Interviewer: The target is a periplasmic heavy metal sensor from Prevotellaceae bacterium.

Target sequence: MSMKTYKRLNWLQRATCAIVIMVAAMAGMYAQPKGERFSPEQFRVHLEGYISHEAGLTASEGKAFFPLFHEMKEKQHKLQDKIFRLKRNGPASNASDKDFATAVLNIKSLEVKKAELEEQYYKKMCKAIPARKVYLAMKAEDRFHRKMLRDFKRRGSRK

Starting nanobody: QVQLVETGGGLVQAGGSLRLSCAASGSTSSIILMGWFRQAPGKEREFVATIVWNGDSAYYADSVKGRFTISRDNGKNMVYLQMHSLKPEDTAIYYCAADGVSGSIVGLSYAYWGQGTQVTVSS

The two are predicted to dock like this:
């Protein structure tokens, strides 16, 4: 997996399946028991553990926070898939300038919808648990993704 | 350093129950996940169950789902594996493992391991 741009970082939530494929292809130095191969559910549990630790969530706060967090990610994933398909299936090279303008604006409209969706969910999260902890959880997710990228890079360097 | 000690293994009849315990000591404030793994003779070590250290989220291998329950008591730095409806194929050395906040995310590279406890299920 390569995470070179902001757009590539935005698919990290959906990258769970790609991460599973990458881990399988990279058969590592790690002592990895059978059934421990990276999976979407194992990724989710690890992310929840990391966020809970870093934000100091209680068990009850986690029960309130993580359903909202995961629902948000699922909806963002659907929008990102649509953006990805629009970019791959763009206008023909001989299409009109108006067709290209429509394609650009359709993609940017979906980017705006993703951001509005995120704001809506963060408002719900701030009502469900102390906003200070929502802030810490937001920063913890960013650190988790950077740590994941570092860990993949480090594993690749050993090979 | 985190030290893990498993107890509660033994011999049990098929269909029976057993509860494994894992005591964590040392630098436990860095733990984010605890898990159970097992290794049968001549086989690779396999995942059994994982629980978030400070929460209730858990994940189970398909082979044990519905029969095994992982739980925690962070006040005593303990994690448990309650096993019901045991089968001869559950026979293995069971290992407690812990992953810390600094551990690798890729490949479920648990940083700390116990020495294991034997579970034998007779038919």
């Amino acid at each position: 997996m390569s995470m070179k741009t902001y757009k590539r970082l935005n698919w990290l939530q959906r990258a769970t399946c790609a991460i599973v494929i990458m881990v399988a292809a990279m058969a590592g130095m790690y002592a990895q028991p059978k059934g421990e191969r990276f999976s979407p559910e194992q990724f989710r549990v690890h992310l929840e553990g990391y966020i809970s630790h870093e934000a100091g969530l209680t068990a009850s706060e986690g029960k309130a926070f993580f359903p909202l967090f995961h629902e948000m990610k699922e909806k963002q994933h659907k929008l990102q898939d649509k953006i990805f398909r629009l970019k791959r299936n763009g206008p023909a090279s001989n299409a009109s300038d108006k067709d290209f303008a429509t394609a650009v604006l359709n993609i940017k409209s979906l980017e705006v919808k993703k951001a509005e969706l995120e704001e809506q969910y963060y408002k719900k999260m701030c009502k469900a648990i102390p906003a200070r902890k929502v802030y810490l959880a937001m920063k913890a997710e960013d650190r988790f993704h950077r740590k994941m990228l570092r860990d993949f890079k480090r594993r690749g360097s050993r090979k | 350093q985190v030290q893990l000690v498993e107890t509660g293994g033994g011999l049990v009849q098929a269909g029976g129950s057993l509860r494994l315990s894992c005591a964590a000591s040392g630098s436990t404030s860095s733990i984010i996940l605890m898990g159970w793994f097992r290794q049968a003779p001549g086989k690779e070590r396999e995942f059994v169950a994982t629980i978030v250290w400070n929460g209730d989220s858990a994940y189970y291998a398909d082979s044990v789902k519905g029969r095994f329950t992982i739980s925690r008591d962070n006040g005593k730095n303990m994690v448990y594996l309650q096993m019901h409806s045991l089968k001869p194929e559950d026979t293995a050395i069971y290992y407690c493992a812990a992953d810390g906040v600094s551990g690798s995310i890729v490949g479920l590279s648990y940083a700390y391991w116990g020495q294991g406890t034997q579970v034998t299920v007779s038919s």

Designer: All structures and effects here are predictions, with no binding measurements behind them.

Interviewer: Numbering each chain sequentially, what happens when the nanobody's CDR3 takes aspartate 99 to leucine, serine 102 to aspartate and serine 104 to arginine?

Designer: Computed binding is about unchanged, so the starting design stays. The nanobody sits differently: Leu99 lies against target Phe152, whereas Asp99 grazed His46. Position 102 loses its backbone hydrogen bond to target Lys147, and Arg104 finds no lasting partner.

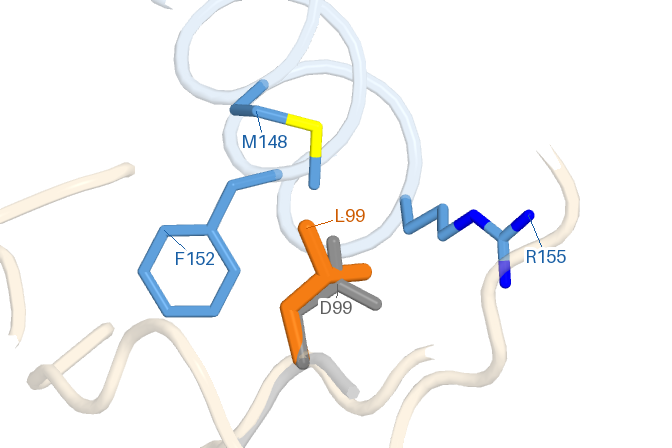
Aspartate 99 to leucine near target Met148, Phe152 and Arg155, with the old binder laid onto the new pose, the old side chain gray, the new orange and target residues blue. Here and below, any dashes link polar atoms that lie close in one sampled model; the text goes by what most predictions agree on, which may be fewer bonds.

Interviewer: What about serine 29 to histidine in CDR1, with glycine 103 to glutamate and isoleucine 105 to leucine in CDR3?

Designer: The calculation is roughly neutral, and nothing is kept. Originally, the backbones of Ser29 and Gly103 hydrogen-bond to target His53 and Lys147, while Ile105 nestles against Phe144, Lys147 and Met148. The variant's placement is uncertain, so I cannot say which contacts survive.

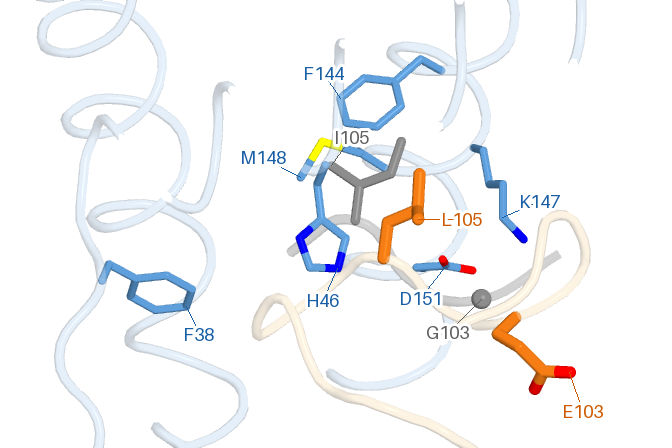
Isoleucine 105 to leucine and glycine 103 to glutamate, with target Phe144, Lys147 and Met148.

Interviewer: And asparagine 54 to methionine in CDR2, serine 102 to tryptophan and valine 106 to phenylalanine?

Designer: Computed binding goes down. Methionine cannot replace Asn54's hydrogen bond to the backbone of target Leu57, and phenylalanine may crowd Val106's place beside target Asp151, Phe152 and Arg155. With no reliable model of the complex, no single mutation can be blamed.

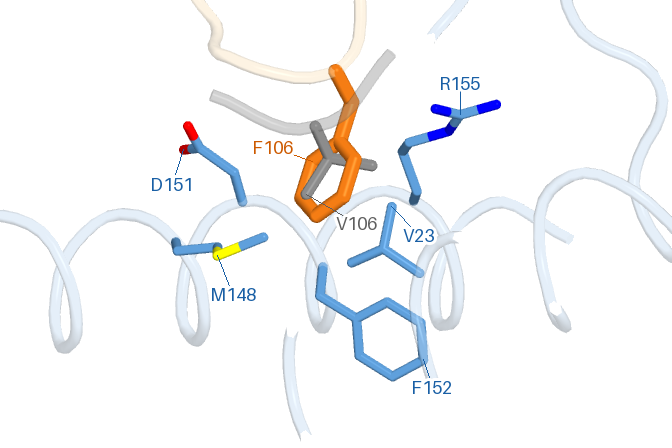
Valine 106 to phenylalanine, with target Asp151, Phe152 and Arg155.

Interviewer: How does leucine 33 to phenylalanine in CDR1 fare?

Designer: It is disfavored by the calculation. Leu33 rests on target Val45 and His46, while the variant has no dependable placement. The rigid ring may be too bulky against that helix.

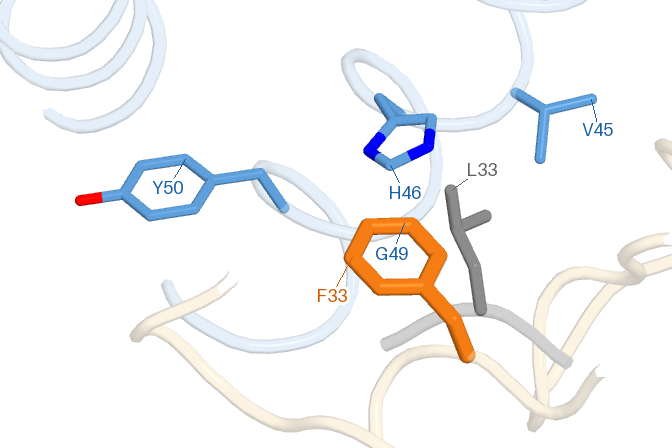
Leucine 33 to phenylalanine, with target Val45 and His46.

Interviewer: And serine 30 to threonine, in the same loop?

Designer: Predicted affinity hardly moves, so serine stays. Both residues only brush target His53, apparently leaving the extra methyl little to do.

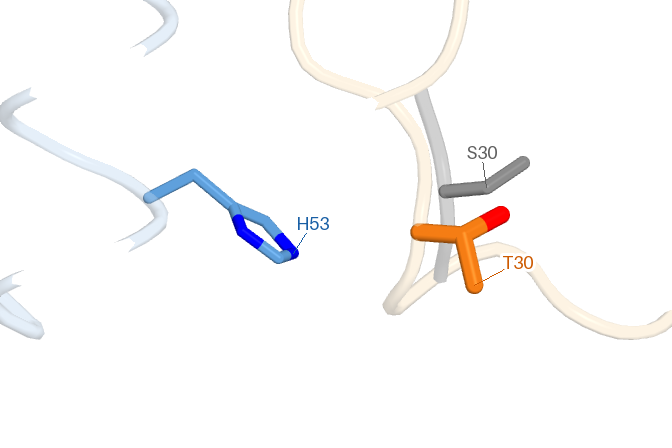
Serine 30 to threonine, with target His53.

Interviewer: Suppose we combine isoleucine 32 to serine, isoleucine 105 to tyrosine and valine 106 to leucine.

Designer: That is expected to reduce affinity. Ile32, in CDR1, covers target Gly49, Tyr50 and His53. Serine offers less nonpolar surface there, while the other mutations enlarge CDR3 side chains already touching the target. Any could matter, since the new arrangement is unresolved.

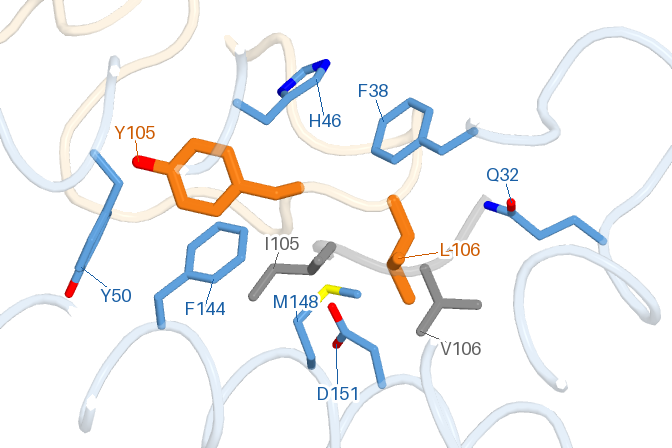
Isoleucine 105 to tyrosine and valine 106 to leucine, with target Phe144, Met148 and Asp151.

Interviewer: What about threonine 50 to lysine in CDR2, aspartate 99 to leucine and serine 104 to arginine?

Designer: Computed binding goes up sharply, making this the best design so far. Thr50 only skimmed target Val45, but Lys50 reaches Glu36 in a target loop and forms a salt bridge. Leu99 settles against target His46, which aspartate scarcely met. Arg104, replacing a loosely engaged serine, lies along target Asp151 and hydrogen-bonds to its backbone, despite the like charge of nearby Arg154.

The nanobody's Ile105 also gains contact with His46, its Val106 backbone bonds to Asp151, and its Tyr110 bonds to Glu36. Leu99 and Arg104 brought no gain earlier alongside Asp102, so context seems to matter, but no mutation is isolated. All three carry forward.

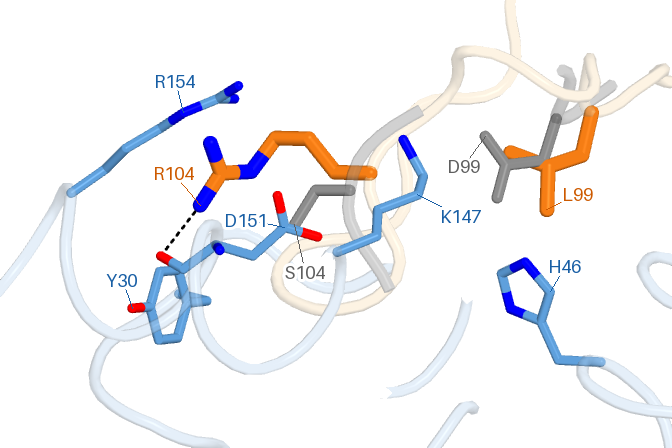
Serine 104 to arginine and aspartate 99 to leucine, with target His46, Asp151 and Arg154.

Interviewer: On that background, what does valine 106 to asparagine do?

Designer: It is computed to be strongly unfavorable. Asn106 touches target Asp151 and Phe152 but lacks valine's backbone hydrogen bond to Asp151, and the nanobody's Tyr110 stops resting on target Glu36. New contacts elsewhere evidently fail to compensate. A polar amide may seat this loop poorly.

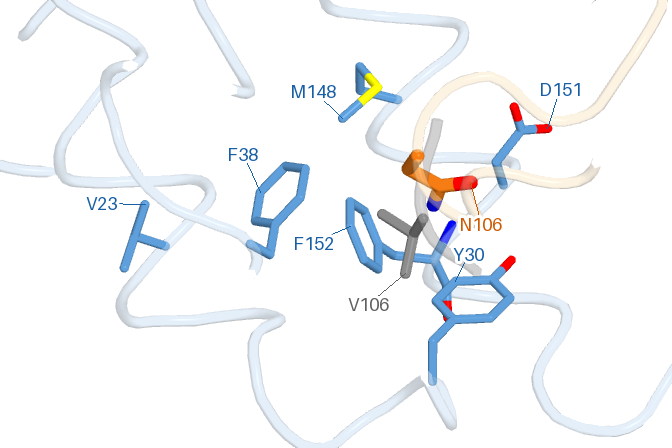
Valine 106 to asparagine, with target Tyr30, Asp151 and Phe152.

Interviewer: And isoleucine 32 to aspartate, isoleucine 105 to threonine and glycine 107 to asparagine?

Designer: Predicted affinity falls steeply, and no trustworthy pose emerges. Both isoleucines become smaller and polar, probably weakening their packing on target Tyr50 and on Phe144 and Met148, respectively. Position 107 also gains a side chain close to target Ala31 and Gln32. These effects cannot be separated.

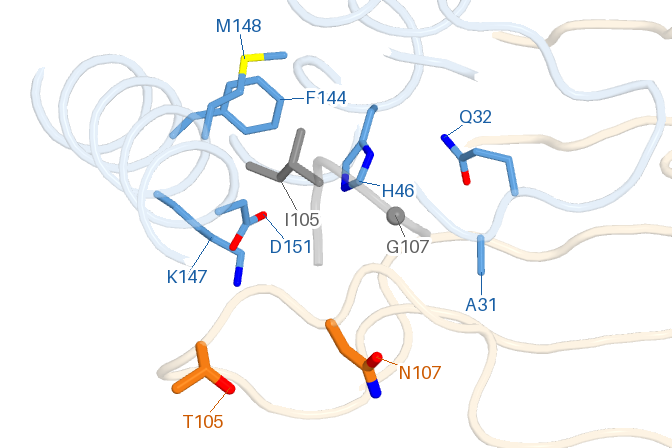
Isoleucine 105 to threonine and glycine 107 to asparagine, laid onto the earlier pose, with target Gln32, Phe144 and Met148.

Interviewer: What comes of lysine 50 to valine, leucine 99 to methionine and leucine 108 to valine?

Designer: The calculation strongly disfavors them. The binding pose changes, with Val50 on target Phe152 and Met99 on Met148 instead of His46. The salt bridge to target Glu36 is gone, and Val108 keeps none of leucine's contacts with Gln32 and Glu36. Losing hold of that target loop plausibly contributes.

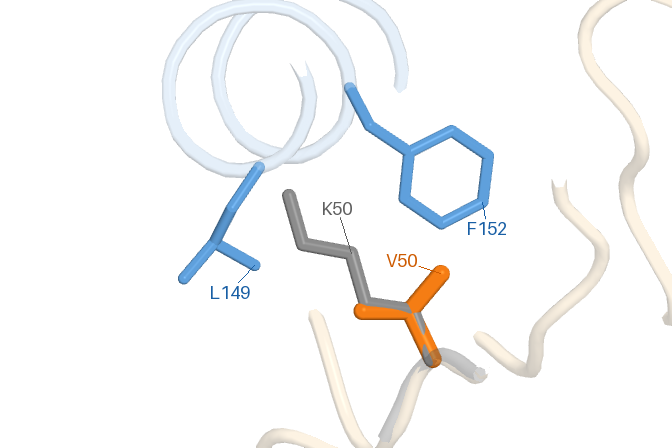
Lysine 50 to valine, with target Leu149 and Phe152 and the old binder laid onto the new pose.

Interviewer: How about isoleucine 32 to phenylalanine alone?

Designer: Computed binding drops a long way. The ring keeps isoleucine's partners and adds target His46, but the nanobody's Leu99 and Ile105 lose that histidine. Its Lys50 stops lying against target Glu36 and bonds to Gln42 and His46. The extra bulk seems to disturb neighboring contacts.

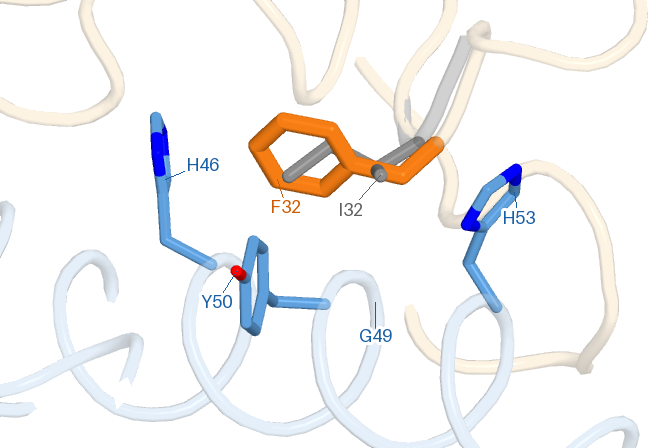
Isoleucine 32 to phenylalanine, with target His46, Gly49, Tyr50 and His53 and the old binder laid onto the new pose.

Interviewer: And valine 52 to tyrosine in CDR2?

Designer: It is expected to reduce affinity greatly. Val52 fits against target Val45, Glu48 and Gly49, where the helix probably leaves too little room for tyrosine. That is an inference, as the variant cannot be placed reliably.

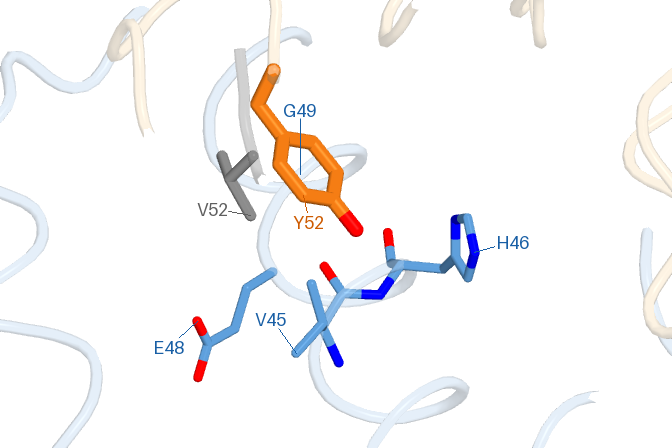
Valine 52 to tyrosine, with target Val45, Glu48 and Gly49.

Interviewer: What does valine 106 to glutamine give?

Designer: A large fall in computed binding. Gln106 touches target Phe152 but loses valine's packing and backbone bond with Asp151. The nanobody's Lys50 and Tyr110 both stop resting on target Glu36. As with asparagine, an amide here appears to unsettle contacts farther away.

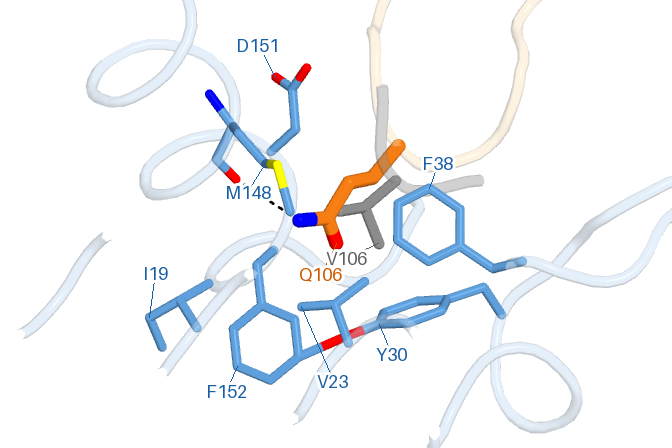
Valine 106 to glutamine, with target Tyr30, Asp151 and Phe152.

Interviewer: Take isoleucine 32 to serine, leucine 99 to tyrosine and tyrosine 110 to glycine.

Designer: Together they are computed to be highly unfavorable. Glycine removes the side chain that bonds to target Glu36, serine offers less to Tyr50, and tyrosine may crowd His46. The geometry is too uncertain to apportion the loss.

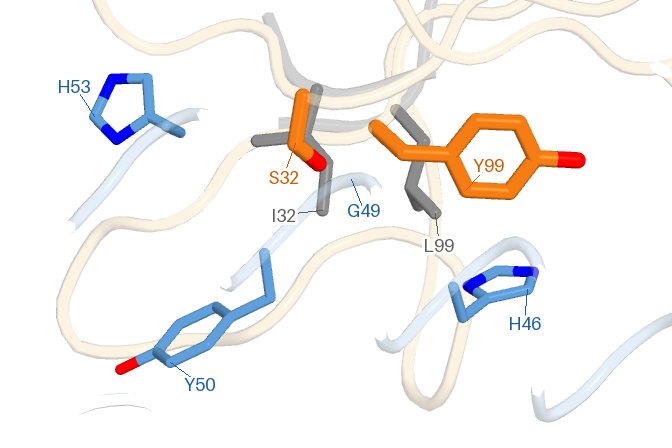
Isoleucine 32 to serine and leucine 99 to tyrosine, with target His46, Tyr50 and His53.

Interviewer: And serine 30 to asparagine?

Designer: Computed binding holds about level, and the mutation is not kept. Like serine and threonine, asparagine only grazes target His53, suggesting a tolerant edge position.

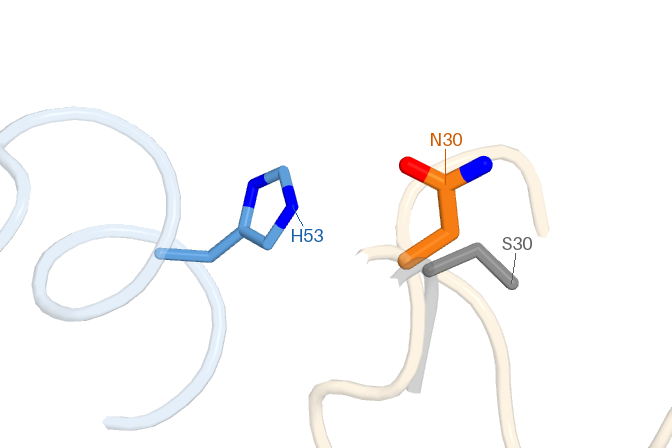
Serine 30 to asparagine, with target His53.

Interviewer: What about glycine 100 to aspartate in CDR3?

Designer: It is expected to enhance affinity, and it is kept. Neither residue makes lasting contact with the target, although the nanobody's framework Glu44 now meets target Lys34. Aspartate might restrain the loop, but the contacts do not explain the gain.

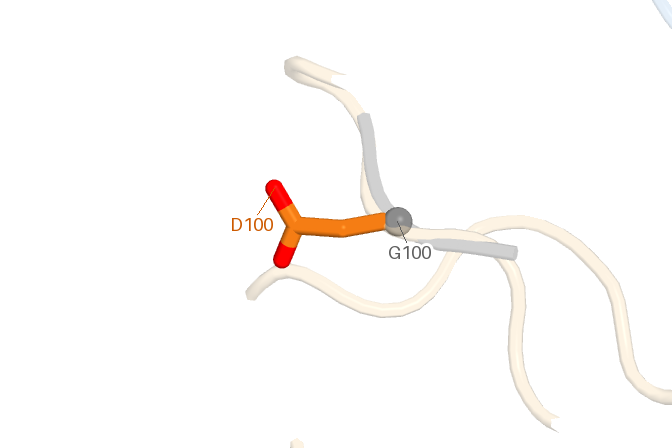
Glycine 100 to aspartate, with no target residue close enough to be drawn.

Interviewer: Which design comes out best overall?

Designer: This one, carrying threonine 50 to lysine, aspartate 99 to leucine, glycine 100 to aspartate and serine 104 to arginine. Its computed binding is far above the start's, and its interface is confidently modelled.

Final sequence: QVQLVETGGGLVQAGGSLRLSCAASGSTSSIILMGWFRQAPGKEREFVAKIVWNGDSAYYADSVKGRFTISRDNGKNMVYLQMHSLKPEDTAIYYCAALDVSGRIVGLSYAYWGQGTQVTVSS

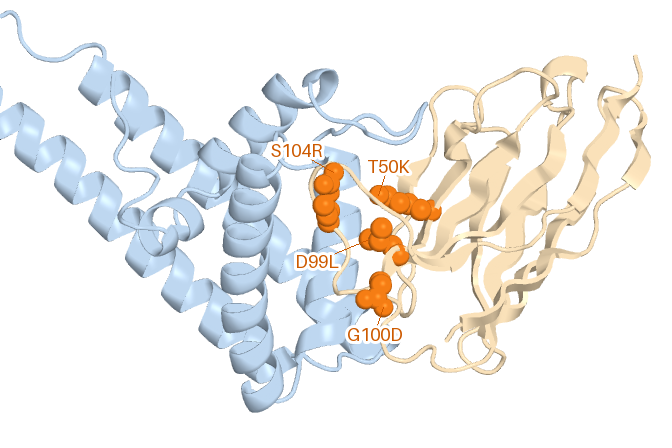
The whole final complex, with the target pale blue, the binder pale orange and side chains that differ from the start as orange spheres.

Interviewer: So what does this target want from a binder?

Designer: The predictions favor moderately sized aliphatic side chains, the nanobody's Ile32, Leu33, Val52 and Leu99, along the target helix from Val45 to His53. They favor Ile105 against target Phe144 and Met148, and a compact, nonpolar Val106, with CDR3 backbone bonds to target Lys147 and Asp151. In the target's loop, Glu36 suits a positive charge and a hydrogen-bond donor, supplied by Lys50 and Tyr110, with Leu108 alongside. Arg104 is favored as part of a combination, and Asp100 without direct contact.

Position 30 tolerates small polar swaps. The calculations argue against aromatic rings at 32, 33 and 52, amides at 106, and combinations that strip nonpolar packing or give up the hold on target Glu36.